# Nanobody substitutions against an RNA-binding S4 domain-containing protein

The target was an RNA-binding S4 domain-containing protein, possibly a single domain of it. The site comprised a short helical stretch, a nearby loop and the N-terminus. All structures and binding changes described here were computational predictions, not experimental observations.

Target sequence: METPDKCRIDKWLWAVRLFKTRSVAAEAVSSGKVKVDGDNVKSAYLLTVGRTVTIRKGPVTYTYLVKGLIEKRVGAPIAVTMYDDQTPEDELLKLQVKELLPTAFRPRGTGRPTKKERRDIDRYRGSE

Starting nanobody, numbered sequentially rather than by an antibody scheme: EVQLVESGGGLVQAGGSLRLSCVASGIISSTSALAWYRQPPGNERDWVATIFLGNTAYADSVKGRFTVSRDNAKNTLYLQMNSLEPEDTATYYCWDHELDIWGQGTLVTVSS

The target's helix presented Pro77, Ile78, Val80, Thr81 and Met82, flanked by loop residues Lys67 to Ile70, Met1 and Thr3. The nanobody met this surface mostly through CDR2. Each step was compared with the baseline, the best design up to that point.

## 1. N55Q

N55Q was expected to reduce affinity sharply. In CDR2, Asn55 had rested against the target's Lys67, Thr81 and Met82, but the glutamine variant could not be placed reliably. An extra methylene may have pushed the amide too far for this junction of loop and helix.

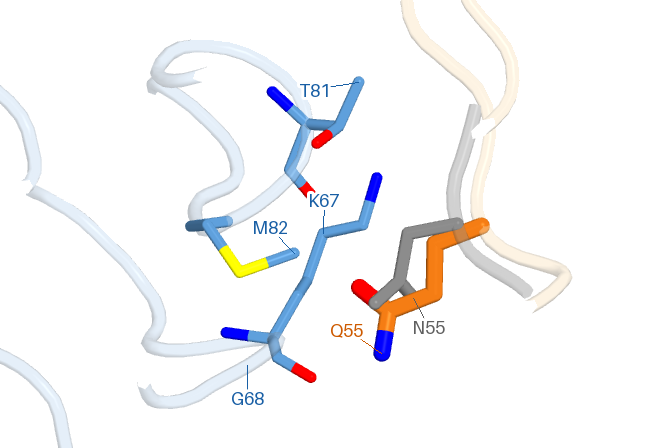
N55Q overlaid on the baseline pose near Lys67, Thr81 and Met82, with the old side chain gray, the new one orange and target residues blue. Dashes in these pictures mark polar contacts in a single prediction; the text counts only contacts that most of the models share.

## 2. F52L

Predicted affinity decreased steeply with F52L. The CDR2 ring of Phe52 had spanned the target's Ile70, Ile78, Thr81 and Met82, and leucine gave no dependable binding arrangement. Although hydrophobic, it probably lacked the breadth to cover this patch.

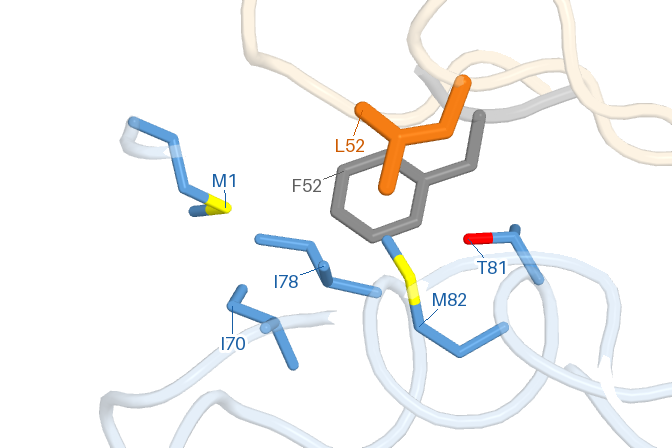
F52L beside the target's Ile70, Ile78, Thr81 and Met82.

## 3. T56D

With T56D, predicted affinity increased, and this variant became the baseline. CDR2 residue 56 kept its backbone hydrogen bond to the target's Lys67, while the binder's Thr50 picked up a contact with Ile78. A carboxylate near a lysine could be electrostatically favorable, although no salt bridge appeared.

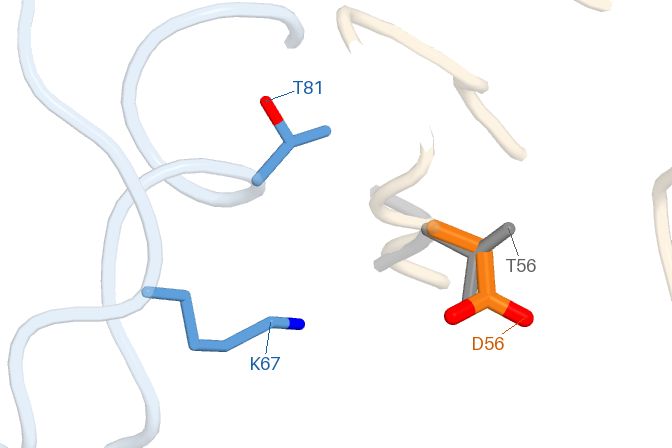
T56D near the target's Lys67 and Thr81.

## 4. L53R

L53R brought a large decrease in predicted affinity. Leu53 in CDR2 had leaned on the target's Thr3 and Met82, whereas the arginine variant had no convincing pose. A long, charged side chain was probably a poor substitute for this compact nonpolar contact.

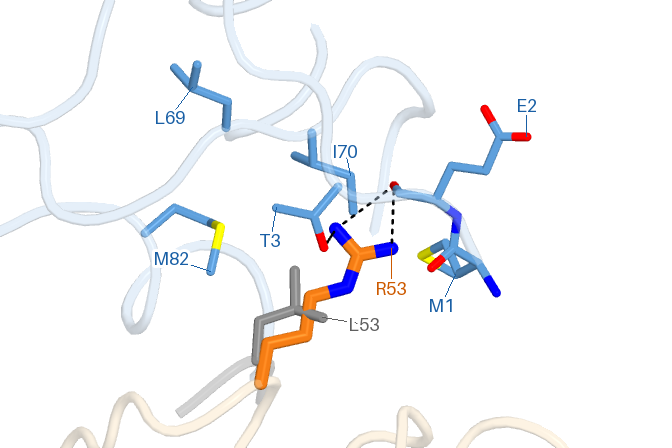
L53R among the target's Met1, Thr3, Ile70 and Met82.

## 5. F52W

F52W was expected to reduce affinity. Tryptophan retained the CDR2 phenylalanine's contacts with the target's Ile70, Ile78, Thr81 and Met82, and also reached Val74. However, the nanobody shifted and its Thr50 lost touch with Ile78. Together with the leucine result, this suggested a patch suited to an aromatic ring of phenylalanine's size.

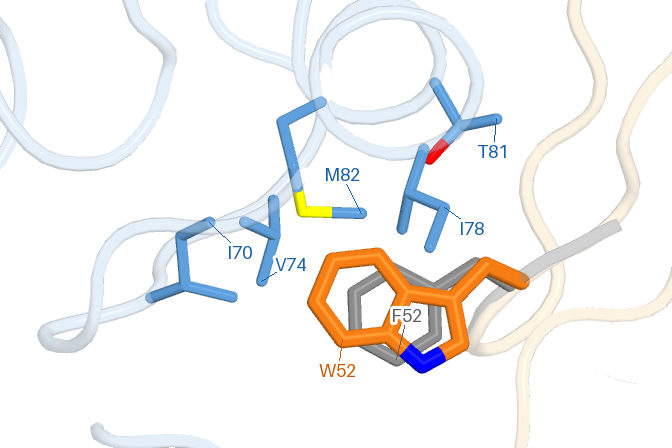
F52W with the target's Ile70, Val74, Ile78, Thr81 and Met82.

## 6. N55H

Predicted affinity decreased with N55H. In this baseline, CDR2's Asn55 hydrogen-bonded to the backbone of the target's Lys67 and lay against Lys67 and Thr81. Histidine preserved all of this and added Met82, so the contacts did not explain the loss.

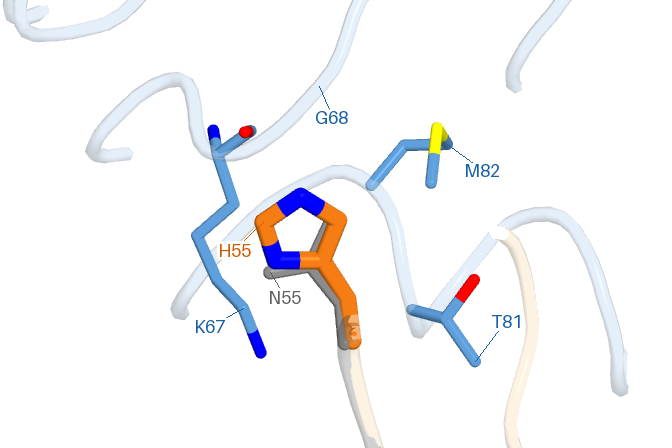
N55H near the target's Lys67, Gly68, Thr81 and Met82.

## 7. H97D

H97D was expected to enhance affinity and was carried forward alongside T56D. This CDR3 position touched the target's Ile78 both before and after. Aspartate's smaller size or different polarity might have helped, but no new interaction accounted for the gain.

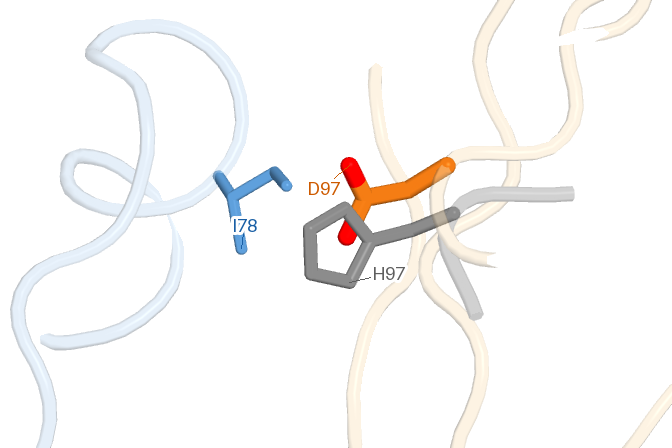
H97D next to the target's Ile78.

## 8. N55S

For N55S, the decrease in predicted affinity was large. Asn55's CDR2 contacts with the target's Lys67, Thr81 and Met82 gave way to an uncertain complex. Shorter, longer and ring-shaped replacements had now all fared worse, suggesting that asparagine's particular reach and geometry mattered.

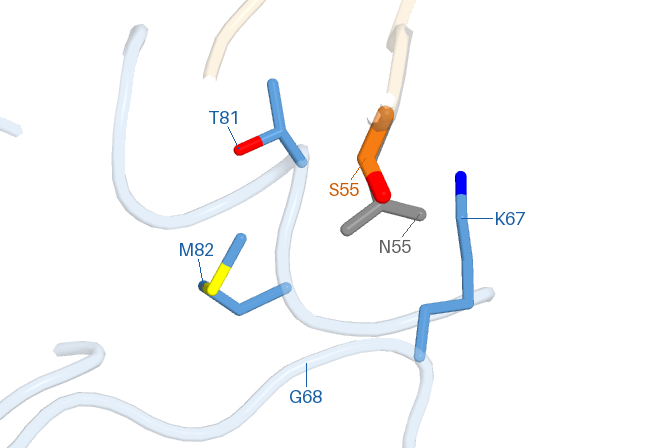
N55S overlaid on the baseline pose near the target's Lys67, Thr81 and Met82.

## 9. L99R

Predicted affinity increased with L99R, which joined T56D and H97D in the baseline. Neither leucine nor arginine at this CDR3 position contacted the target consistently. Any benefit was presumably indirect, perhaps through loop shape or surface charge.

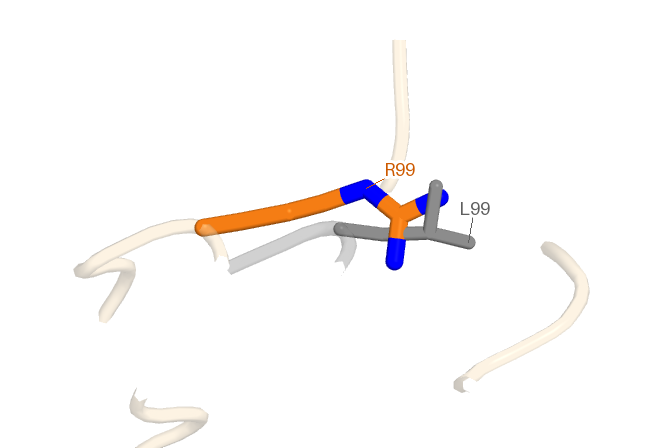
L99R, with no target residue close enough to show.

## 10. Y58Q

Y58Q left predicted affinity essentially unchanged and was not adopted. Neither the CDR2 tyrosine nor the glutamine had a lasting target contact. The nanobody shifted, but the aromatic ring appeared dispensable.

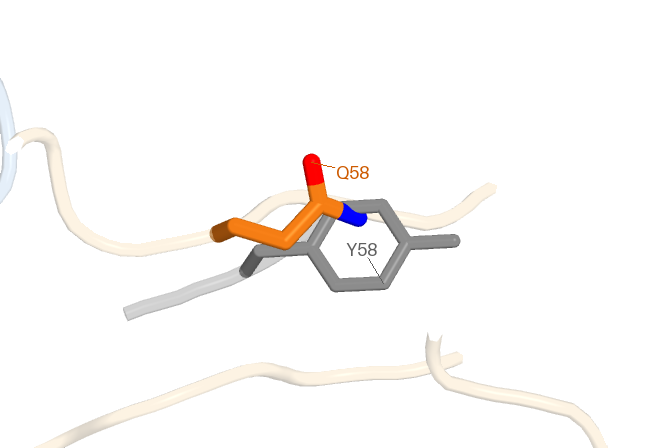
Y58Q, with no target residue in drawing range.

## 11. A57L

A57L was expected to reduce affinity greatly. In CDR2, Ala57 had sat against Val80 and Thr81 of the target's helix, and no reliable complex emerged with leucine. The space probably accommodated a methyl group but not a branched side chain.

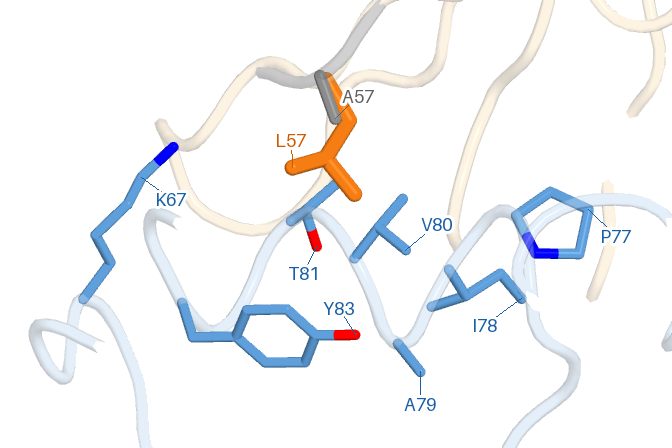
A57L overlaid on the baseline pose near the target's Pro77, Val80 and Thr81.

## 12. Y58R

Predicted affinity held roughly level with Y58R, so the baseline kept tyrosine. Arginine likewise formed no persistent target contact from this CDR2 position, though the binder's Thr50 regained its intermittent contact with Ile78. Position 58 seemed to tolerate quite different side chains.

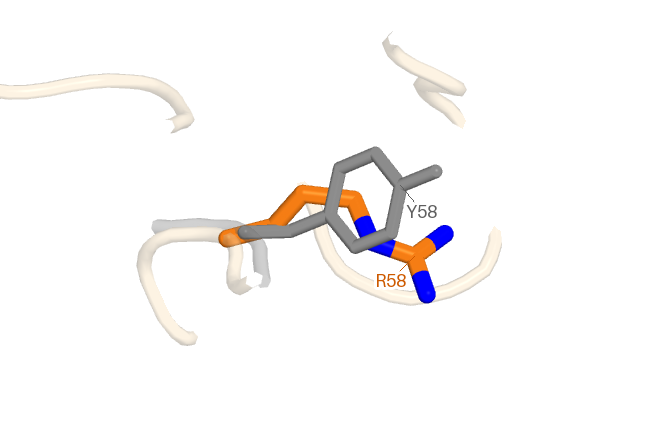
Y58R, with no target residue near enough to draw.

## 13. L53R

Repeated on the baseline that now included H97D and L99R, L53R again decreased predicted affinity sharply. Where CDR2's Leu53 had met the target's Thr3 and Met82, arginine only grazed Thr3, Leu69 and Ile70. The binder also lost Asn55's hydrogen bond to the Lys67 backbone and Trp95's contact with Ile78, suggesting that a poor fit here loosened other parts of the interface.

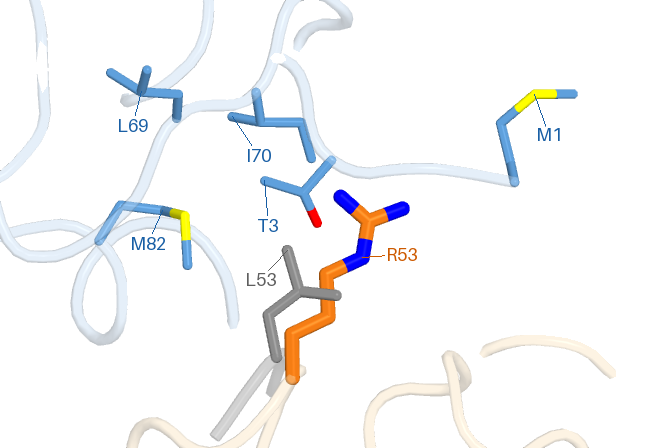
L53R near the target's Thr3, Leu69, Ile70 and Met82.

## 14. T50D

A steep decrease in predicted affinity followed T50D. Thr50 in CDR2 had hydrogen-bonded to the backbone of the target's Pro77 and nestled against Pro77 and Thr81. The aspartate variant could not be positioned with confidence. A carboxylate cannot donate a hydrogen bond to a backbone carbonyl as a hydroxyl can, and burying its charge was probably costly too.

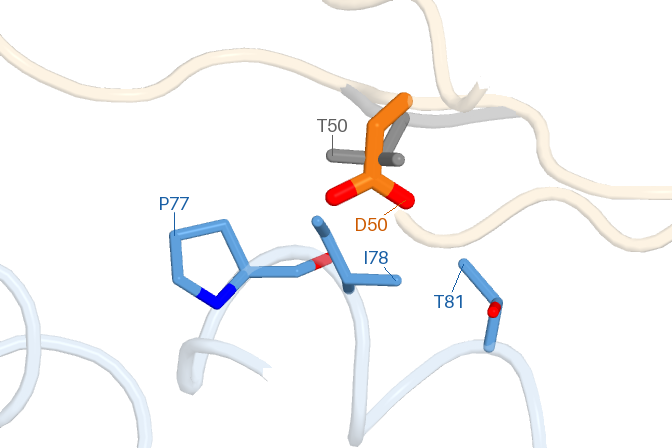
T50D overlaid on the baseline pose near the target's Pro77, Ile78 and Thr81.

## 15. D97N

D97N made little difference to predicted affinity, and aspartate stayed. The CDR3 contact with the target's Ile78 survived a shift in pose. Since the neutral amide did about as well, the earlier gain over histidine probably owed more to size or shape than to negative charge.

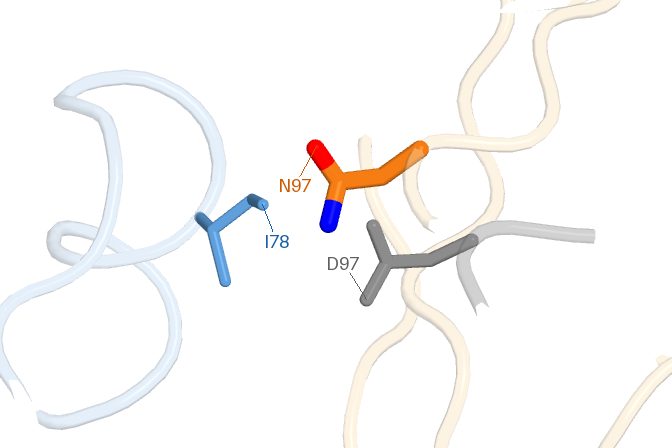
D97N beside the target's Ile78.

## 16. L53Y

L53Y was expected to reduce affinity and was set aside. At this CDR2 position, tyrosine kept the contact with the target's Thr3 and added a hydrogen bond to the Met1 backbone, but it lost Met82 and the pose moved. As with arginine, a longer, more polar side chain apparently could not replace leucine's fit against Met82.

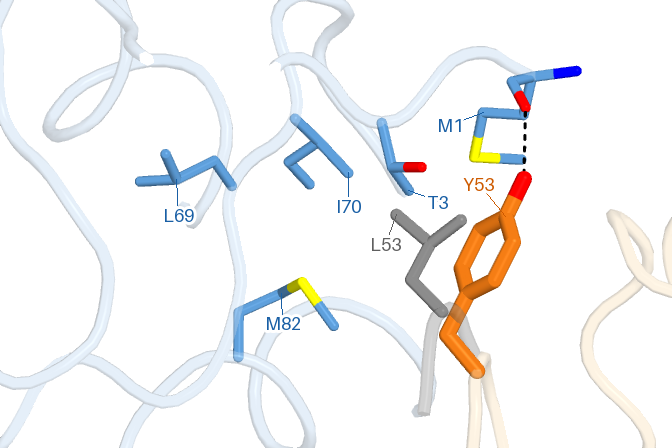
L53Y near the target's Met1, Thr3 and Met82.

## The resulting design

The best design carried T56D+H97D+L99R. Its predicted affinity was far higher than that of the starting nanobody, and its interface was modelled with confidence.

Final sequence: EVQLVESGGGLVQAGGSLRLSCVASGIISSTSALAWYRQPPGNERDWVATIFLGNDAYADSVKGRFTVSRDNAKNTLYLQMNSLEPEDTATYYCWDDERDIWGQGTLVTVSS

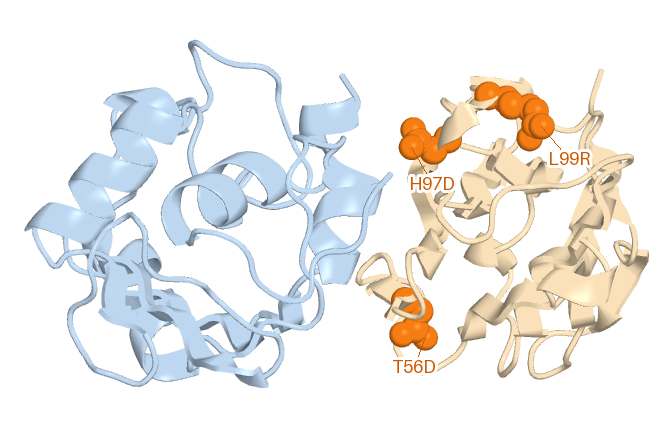
The final complex, with the target pale blue, the nanobody pale orange and the substituted side chains as orange spheres.

## What the predictions favored

The predictions favored a closely fitted CDR2 core. Binder position 52 did best as phenylalanine, spanning the target's Ile70, Ile78, Thr81 and Met82, and position 53 as leucine against Thr3 and Met82. Small Ala57 suited Val80 and Thr81, while neutral, polar Thr50 and Asn55 hydrogen-bonded to the backbones of Pro77 and Lys67, respectively. The binder's Ala33 and Trp95 also covered Ile78, and framework Trp47 met Pro77 and Val80, but these three were never varied.

Gains came around that core: aspartate at 56 beside the target's Lys67, aspartate at 97 beside Ile78 (with asparagine comparable), and arginine at 99 without direct contact. Position 58 was permissive. The predictions argued against charge at 50, long polar or charged side chains at 53, bulk at 57, and resizing 52 or 55, even when the replacement added a contact.